The target is Cmr5, a bacterial protein of the type III-B CRISPR system, with the sequence: MNKKRIEEMIPIAMEILNSEKEEIKDIIQKKDGEKVLISKYDGYIASYGPTIRQSGLMQAVNFHENHKTGDRKKINDLIVNILKDSGFIGGDESSNLSKLVMNYDSDPAKKSKITILILEAITACKLAMRTFKKEKPEGGSHD

The starting binder is a nanobody (VHH), with the sequence: DVQLQASGGGSVQAGGSLRLSCVASQNILSFFFMGWYRQVPGSQRERVALIRPGDTVYAGSVEGRFTISRDNAKNSIYLQMNNLKPEDSAVYYCRAIGRRGYWGQGTQVTVSS

Backbone model:
């Protein structure tokens, strides 16, 4: 894990989390004058790294991409936006994390590189999210 | 807070050149990187170029035609735009990433055929 890359990604993650982009905007919501991290997304980002370790990168990314409600897909969209905006992957690379990973999967060196970058982006997301107040869980499903 | 002031936009015929400038209100060595972005109405901002110490990254559509540079003494970055095409017409924005992300005001570039 490269500490400098993570440090560069944190302000980018903060900017994206505060954005009006449709695919991202629901992760942070304004409640009672404060910006609040919605509970399900806190959980999704926290479990992403363990899911990669247990099931492998492609399976973890596809699990989030194919979520029935689309809520886990927002985490994939956040990750790919961070990677593209940071310049650590090319600007012409896919804006869909599942397709991006698929393009790297056939080369072990490329797969290792993109795995490290995704884990670094997840870490930057977690650090950026800690600057927001956390929503109290409302007893929803974690499917 | 950090302010970024972009200038140098204008109208030019296809094949022409423009040089954009962006002056930061503080020492640009304090940023991780700076860059130029552009936006056409109805689209998201797209990265055109970024510059780090010892590294530059370009969008494929501008590579070989555009050059990003910086002058630490003037707290400025530049975008030299050569062989301009009508599809380069957009509002161009300067960006800096440091403790936070910062954006400048846009400067309009219009390329007529």
């Amino acid at each position: 894990m490269n500490k400098k890359r993570i440090e560069e990604m944190i302000p980018i993650a903060m900017e994206i989390l505060n954005s009006e982009k449709e695919e991202i905007k629901d992760i942070i919501q304004k409640k009672d004058g404060e910006k609040v991290l919605i509970s399900k997304y806190d959980g999704y980002i926290a479990s992403y790294g363990p899911t990669i370790r247990q099931s492998g990168l492609m399976q973890a990314v596809n699990f989030h991409e194919n979520h029935k409600t689309g809520d886990r897909k927002k985490i994939n969209d956040l990750i790919v936006n961070i990677l593209k905006d940071s310049g650590f992957i090319g600007g012409d690379e896919s804006s869909n994390l599942s397709k991006l990973v698929m393009n790297y999967d056939s080369d072990p060196a490329k797969k290792s590189k993109i795995t490290i970058l995704i884990l670094e982006a997840i870490t930057a997301c977690k650090l950026a999210m800690r600057t927001f107040k956390k929503e109290k869980p409302e007893g929803g499903s974690h499917d | 807070d950090v302010q970024l002031q972009a200038s140098g936009g204008g109208s030019v015929q296809a094949g022409g050149s423009l040089r954009l400038s962006c002056v930061a209100s503080q020492n640009i060595l304090s940023f991780f990187f700076m860059g130029w972005y552009r936006q056409v109405p109805g689209s998201q901002r797209e990265r055109v170029a970024l510059i780090r110490p010892g590294d530059t990254v370009y969008a494929g559509s501008v590579e070989g035609r555009f050059t990003i540079s910086r002058d630490n003494a003037k707290n400025s970055i530049y975008l030299q735009m050569n062989n301009l095409k009508p599809e380069d017409s957009a509002v161009y924005y300067c960006r800096a990433i440091g403790r936070r992300g910062y954006w400048g005001q846009g400067t309009q570039v219009t390329v007529s055929s």

The site comprises a helical stretch of the target bearing Glu7, Glu8, Pro11, Ile12 and Glu15, and a second helix that runs through Lys84, Asp85 and Ser86 into a loop at Gly87 and Phe88. The nanobody meets it with its three CDR loops and several framework residues. Numbering is sequential along each chain and follows no antibody scheme. All structures and outcomes here are computed predictions, plausible but untested by experiment. Each step edits the parent sequence, meaning the best design so far.

## Step 1: position 98

Alanine goes in place of Gly98, a CDR3 residue that only grazes target Pro11. Predicted binding is essentially unchanged, and the parent sequence keeps glycine. Alanine makes the same marginal contact, so its methyl group probably adds little buried surface.

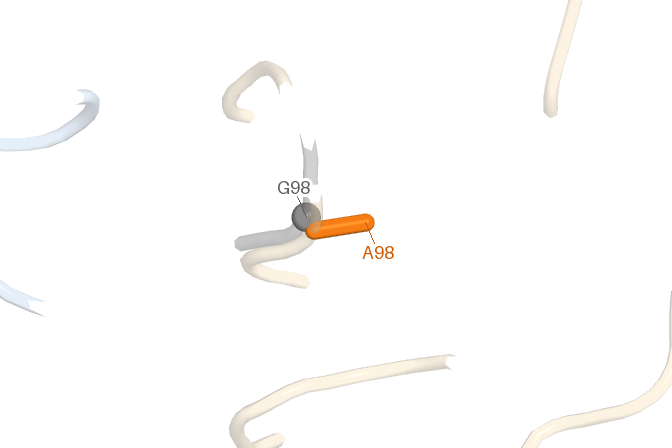
Alanine in place of Gly98, with the old side chain gray and the new one orange; target residues, blue in the close-ups, are here too distant to be drawn. Throughout, dashed lines are the polar contacts of just the one model drawn; some don't hold up in repeat predictions, and the text doesn't count them.

## Step 2: position 57

The edit is isoleucine in place of Val57, which lies in CDR2 and brushes target Gly87. It is predicted to weaken binding greatly and is dropped. The variant cannot be placed reliably on the target, and valine's slight contact does not explain so large an effect from one added carbon.

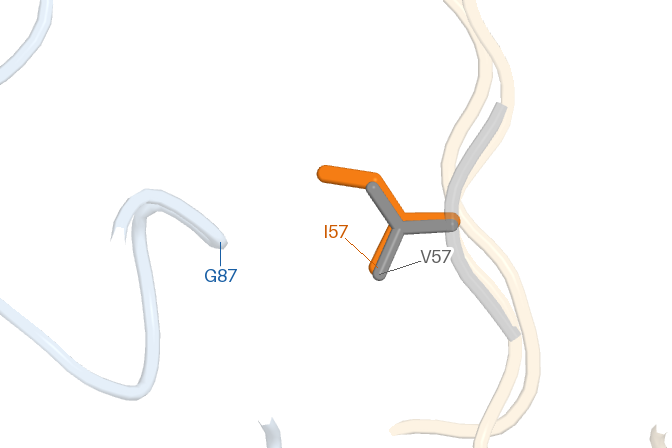
Isoleucine in place of Val57, overlaid on the parent pose beside target Gly87.

## Step 3: position 55

This step puts glutamate in place of Asp55, a CDR2 residue with no consistent target contact. The result is a large predicted loss, so aspartate stays. No dependable binding arrangement emerges. The charge is conserved, and the contacts offer no explanation.

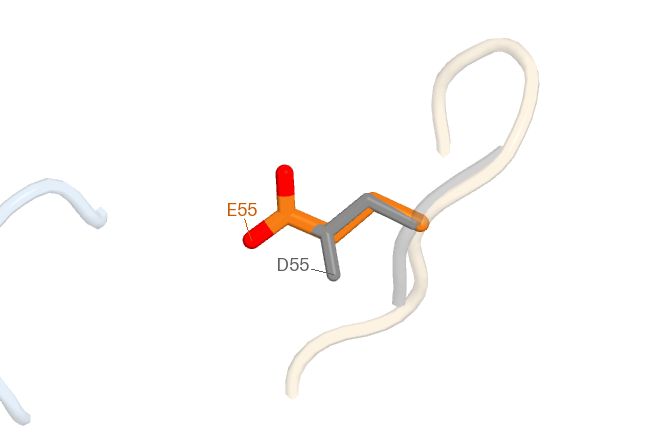
Glutamate in place of Asp55, overlaid on the parent pose, with no target residue near enough to draw.

## Step 4: position 52

Leucine goes in place of Arg52 in CDR2. The arginine forms a salt bridge with target Glu8, hydrogen-bonds to the backbone of Ser86 and rests against Phe88. The variant is predicted to bind far more weakly and is set aside. Its position on the target is uncertain, but the likely cause is that leucine offers neither a charge nor a side-chain hydrogen-bond donor.

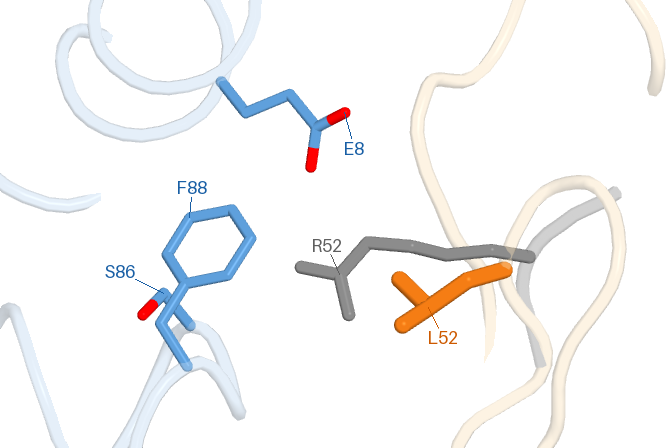
Leucine in place of Arg52, overlaid on the parent pose with target Glu8, Ser86 and Phe88.

## Step 5: position 97

Threonine is tried in place of Ile97, a CDR3 residue lying against target Pro11. A large predicted loss follows, and the edit is not kept. The model gives no trustworthy complex. Threonine retains a branched shape but carries a hydroxyl, which may be costly to bury against the nonpolar proline ring.

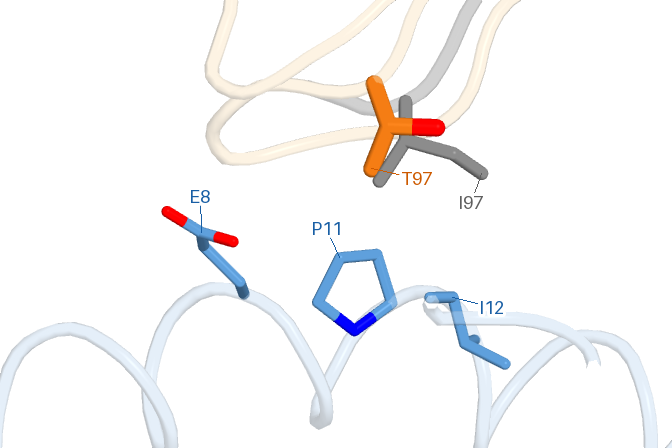
Threonine in place of Ile97, with target Glu8, Pro11 and Ile12.

## Step 6: positions 97 and 101

CDR3 receives valine in place of Ile97 and serine in place of Gly101. The isoleucine sits against target Pro11, while the glycine only skims Pro11 and Glu15. Together the edits are predicted to strengthen binding, and both enter the parent sequence.

Val97 keeps the contact with target Pro11, and Ser101 lies against Glu15 and hydrogen-bonds to it. A small hydroxyl-bearing side chain suits a neighboring carboxylate, so this bond plausibly contributes, although neither edit is tested alone. Valine is close to threonine in size and shape, which suggests that polarity was the difficulty in step 5.

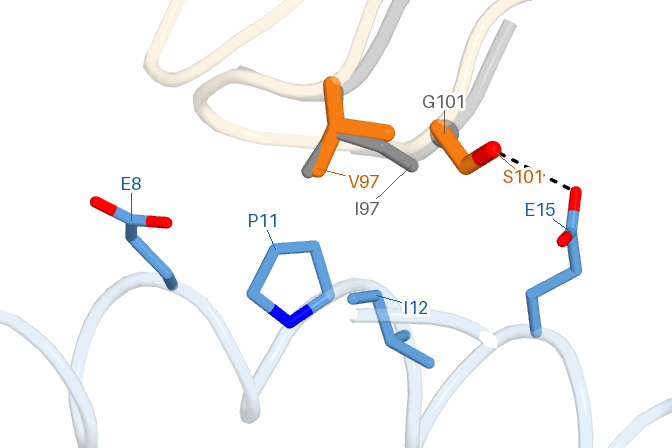
Valine in place of Ile97 and serine in place of Gly101, with target Glu8, Pro11, Ile12 and Glu15.

## Step 7: positions 32 and 52

Isoleucine in place of Phe32 is combined with valine in place of Arg52. The CDR1 phenylalanine leans on target Glu7 and Glu8, and the arginine engages Glu8, Ser86 and Phe88. Predicted binding falls sharply, and neither edit is retained. No reliable pose is found. Losing arginine's polar contacts could suffice, as step 4 suggests, but removing the aromatic ring may also matter.

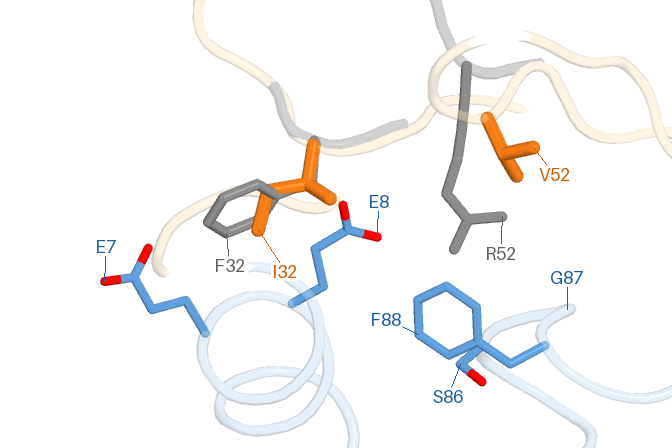
Isoleucine in place of Phe32 and valine in place of Arg52, overlaid on the parent pose with target Glu7, Glu8 and Ser86 to Phe88.

## Step 8: positions 98 and 101

The edits are phenylalanine in place of Gly98, which scarcely reaches target Pro11, and methionine in place of Ser101, which hydrogen-bonds to target Glu15. The pair is predicted to weaken binding substantially and is discarded.

Despite its bulk, Phe98 still only grazes Pro11. Met101 lies against target Ile12 and Glu15 but makes no hydrogen bond. The added packing may fail to repay the lost bond, or the large ring may disturb CDR3; this step cannot separate the two.

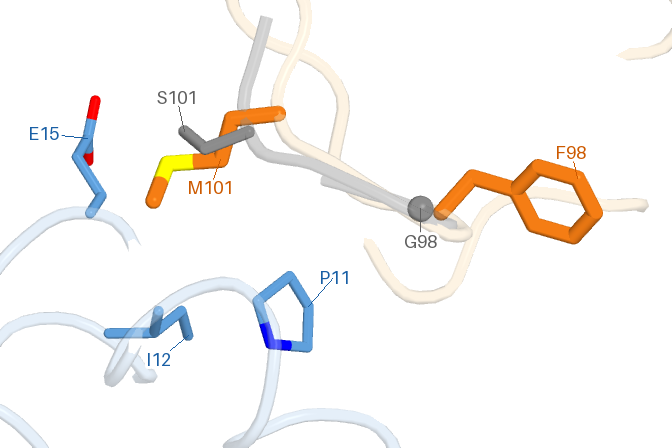
Phenylalanine in place of Gly98 and methionine in place of Ser101, with target Pro11, Ile12 and Glu15.

## Step 9: positions 52 and 95

Lysine goes in place of Arg52, and histidine in place of Arg95. Arg52 contacts target Glu8, Ser86 and Phe88, while Arg95 in CDR3 forms salt bridges with Glu15 and Asp85, spanning the two helices. The predicted loss is large, and both arginines stay.

The variant has no well-defined placement. Lysine keeps the charge but lacks arginine's flat array of hydrogen-bond donors, and histidine is shorter and mostly neutral. Either change could be responsible.

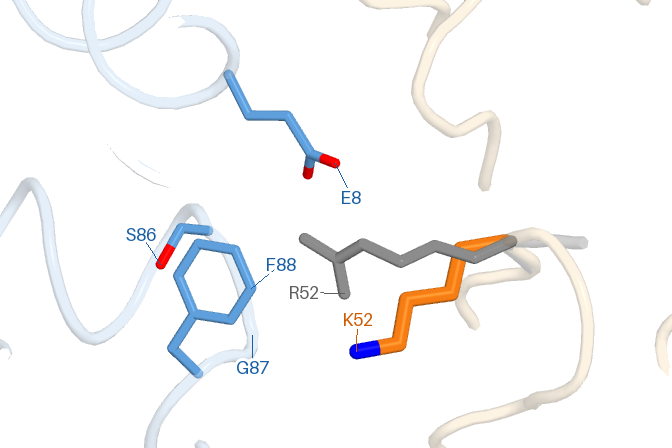
Lysine in place of Arg52, overlaid on the parent pose with target Glu8, Ser86, Gly87 and Phe88.

## Step 10: positions 50 and 95

Arginine in place of Leu50 accompanies methionine in place of Arg95. The CDR2 leucine lightly touches target Asp85, Ser86 and Gly87, and Arg95 pairs with Glu15 and Asp85. This variant is predicted to bind much more weakly and is not carried forward.

Its contacts cannot be assigned with confidence. Methionine cannot form salt bridges, and a positive charge at position 50 apparently does not compensate. The new arginine might also crowd the interface.

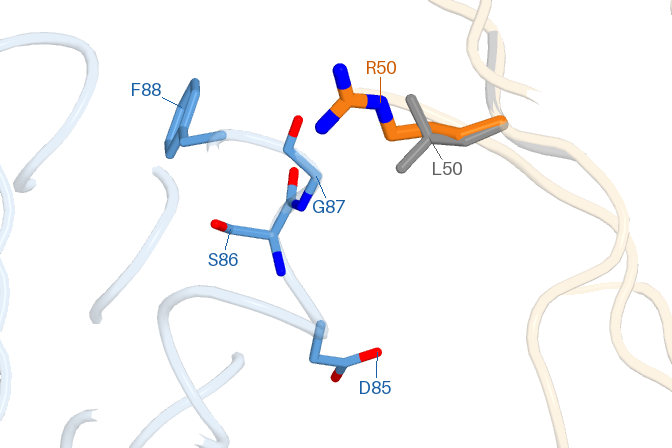
Arginine in place of Leu50, overlaid on the parent pose with target Asp85 to Phe88.

## Step 11: position 33

Isoleucine goes in place of Phe33, a CDR1 residue resting on target Ile12. The variant is predicted to bind more tightly and becomes the parent sequence.

Ile33 sits against target Ser86 instead, and other contacts shift. Framework Arg47 trades its hydrogen bond to the backbone of target Lys84 for packing against that residue and a salt bridge with Asp85, although it also approaches the like-charged Lys21. Binder Phe32 loses touch with target Glu7. The smaller side chain may let the nanobody settle toward the Asp85 helix, making some of the benefit indirect.

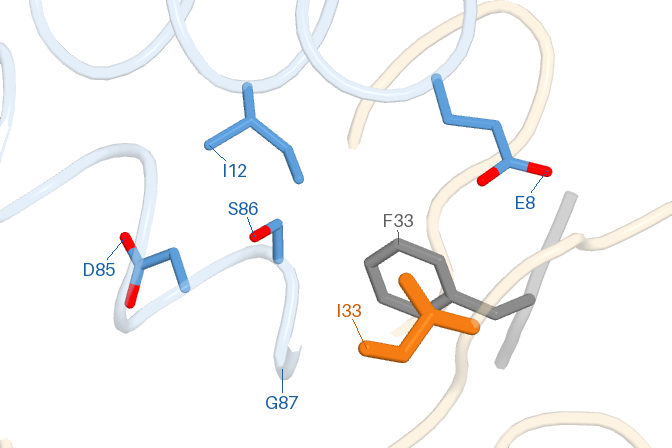
Isoleucine in place of Phe33, with target Glu8, Ile12, Asp85, Ser86 and Gly87.

## Step 12: position 52

Phenylalanine is tried in place of Arg52, which now hydrogen-bonds to the backbone of target Ser86 and Gly87 and lies against Phe88. The edit brings a large predicted loss and is dropped. No convincing complex is obtained. An aromatic ring could in principle pack with Phe88, but it cannot donate hydrogen bonds to backbone carbonyls, which is probably the greater need.

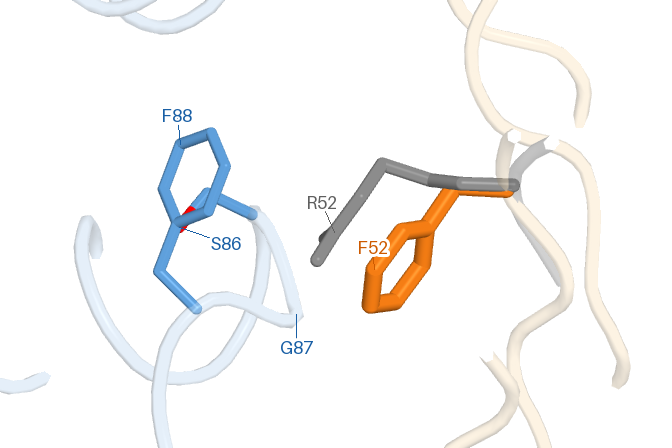
Phenylalanine in place of Arg52, overlaid on the parent pose with target Ser86, Gly87 and Phe88.

## Step 13: positions 32 and 95

This step puts tyrosine in place of Phe32, now against target Glu8 and Pro11, and valine in place of Arg95, the partner of target Glu15 and Asp85. Binding is predicted to weaken severely, so the parent sequence stands. The variant's pose is unresolved. Short, nonpolar valine cannot bridge the two acids, a likely cost, though the tyrosine may contribute as well.

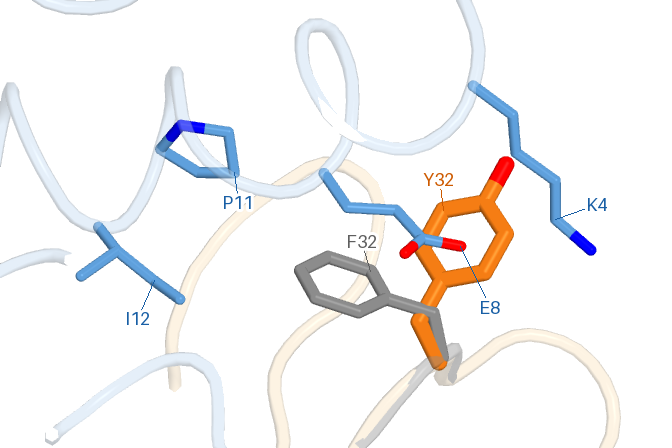
Tyrosine in place of Phe32, overlaid on the parent pose with target Lys4, Glu8, Pro11 and Ile12.

## Step 14: position 52

Glutamine goes in place of Arg52, which holds the target segment from Ser86 to Phe88. Predicted binding is far weaker, and arginine is retained. The model does not settle on a reliable pose. Glutamine can donate hydrogen bonds, so polarity alone seems insufficient; arginine's reach, charge or geometry probably matters too.

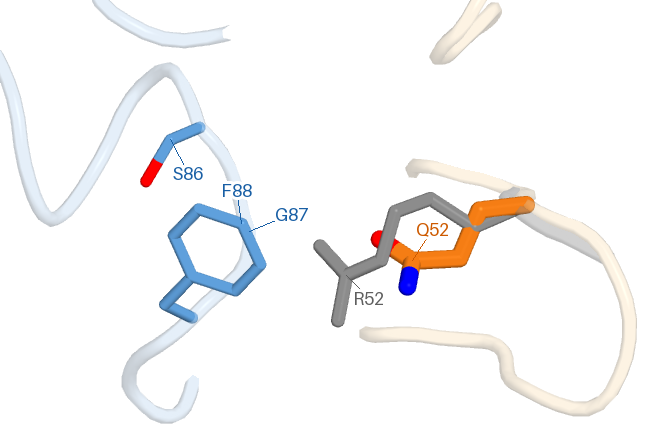
Glutamine in place of Arg52, overlaid on the parent pose with target Ser86, Gly87 and Phe88.

## Step 15: positions 52 and 95

Tyrosine in place of Arg52 is paired with asparagine in place of Arg95. The first arginine contacts target Ser86 to Phe88, and the second Glu15 and Asp85. The outcome is a large predicted loss, and both edits are left behind. No new contacts can be read reliably. Both replacements are polar but uncharged, which probably suits this acidic site poorly, though their separate effects are unknown.

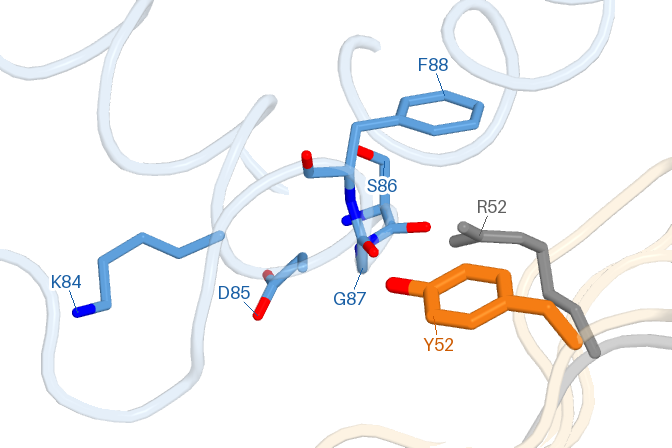
Tyrosine in place of Arg52, overlaid on the parent pose with target Lys84 to Phe88.

## Step 16: position 32

The sole edit is tyrosine in place of Phe32, whose ring lies against target Glu8 and Pro11. It is predicted to weaken binding greatly, so phenylalanine stays.

Tyr32 contacts target Glu7 and Glu8 and no longer rests on Pro11. Elsewhere, binder Arg47 moves away from target Lys21 and loses its packing with Lys84 and its salt bridge to Asp85. The added hydroxyl may shift the nanobody enough to undo the arrangement reached in step 11. The loss in step 13 therefore cannot be assigned to position 95 alone.

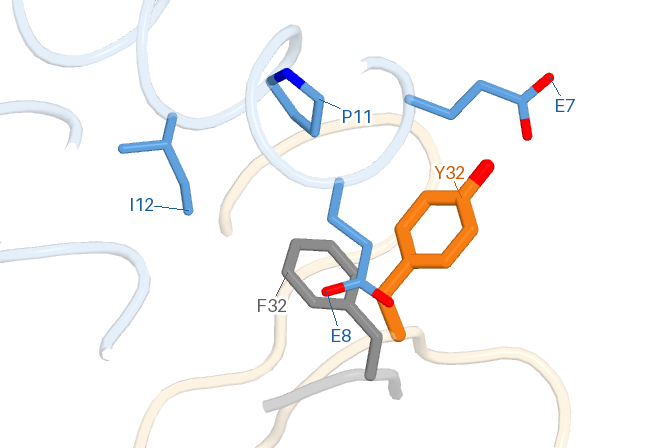
Tyrosine in place of Phe32, with target Glu7, Glu8, Pro11 and Ile12.

## Step 17: position 58

Histidine goes in place of Tyr58, a CDR2 residue in glancing contact with target Gly91 and Asp92. The variant is predicted to bind much more weakly and is not adopted. It has no dependable placement, and tyrosine's sparse contacts do not account for the size of the effect.

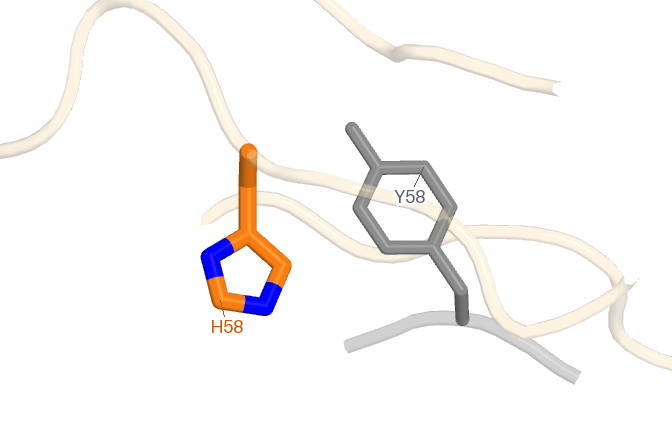
Histidine in place of Tyr58, overlaid on the parent pose, with no target residue near enough to draw.

## The resulting design

The best design overall has the sequence: DVQLQASGGGSVQAGGSLRLSCVASQNILSFFIMGWYRQVPGSQRERVALIRPGDTVYAGSVEGRFTISRDNAKNSIYLQMNNLKPEDSAVYYCRAVGRRSYWGQGTQVTVSS

It carries isoleucine in place of Phe33, valine in place of Ile97 and serine in place of Gly101. It is predicted to bind far more tightly than the starting nanobody, with moderate confidence in the modelled interface.

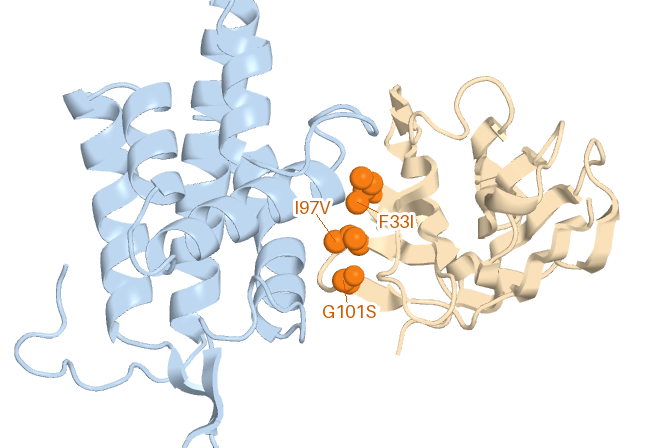
The final complex, with the target pale blue, the binder pale orange and the side chains that differ from the start shown as orange spheres.

Against this target, the predictions favor a binder built around two arginines. Arg52 reaches the target backbone at Ser86 and Gly87 while lying against Phe88, and aliphatic, aromatic and neutral polar replacements each bring a large predicted loss. Arg95 bridges target Glu15 and Asp85. Every variant lacking it fares much worse, although it is never edited alone.

Polar partners surround the same two acids: binder Ser101 and Trp103 hydrogen-bond to Glu15, while Tyr37 hydrogen-bonds to Asp85 and Arg47 forms a salt bridge with it. The three framework residues among these are never edited, so their roles rest on modelled contacts. For packing, the predictions favor phenylalanine at position 32 against target Glu8 and Pro11, isoleucine at 33 against Ser86, and a branched nonpolar residue at 97 against Pro11 and Ile12, with valine there accompanied by serine at 101.

The predictions disfavor removing either arginine, introducing a hydroxyl at position 32 or 97, and placing bulky residues at 98 and 101 together. They also favor keeping binder Asp55, Val57 and Tyr58, where even conservative edits bring large predicted losses despite little direct contact with the target.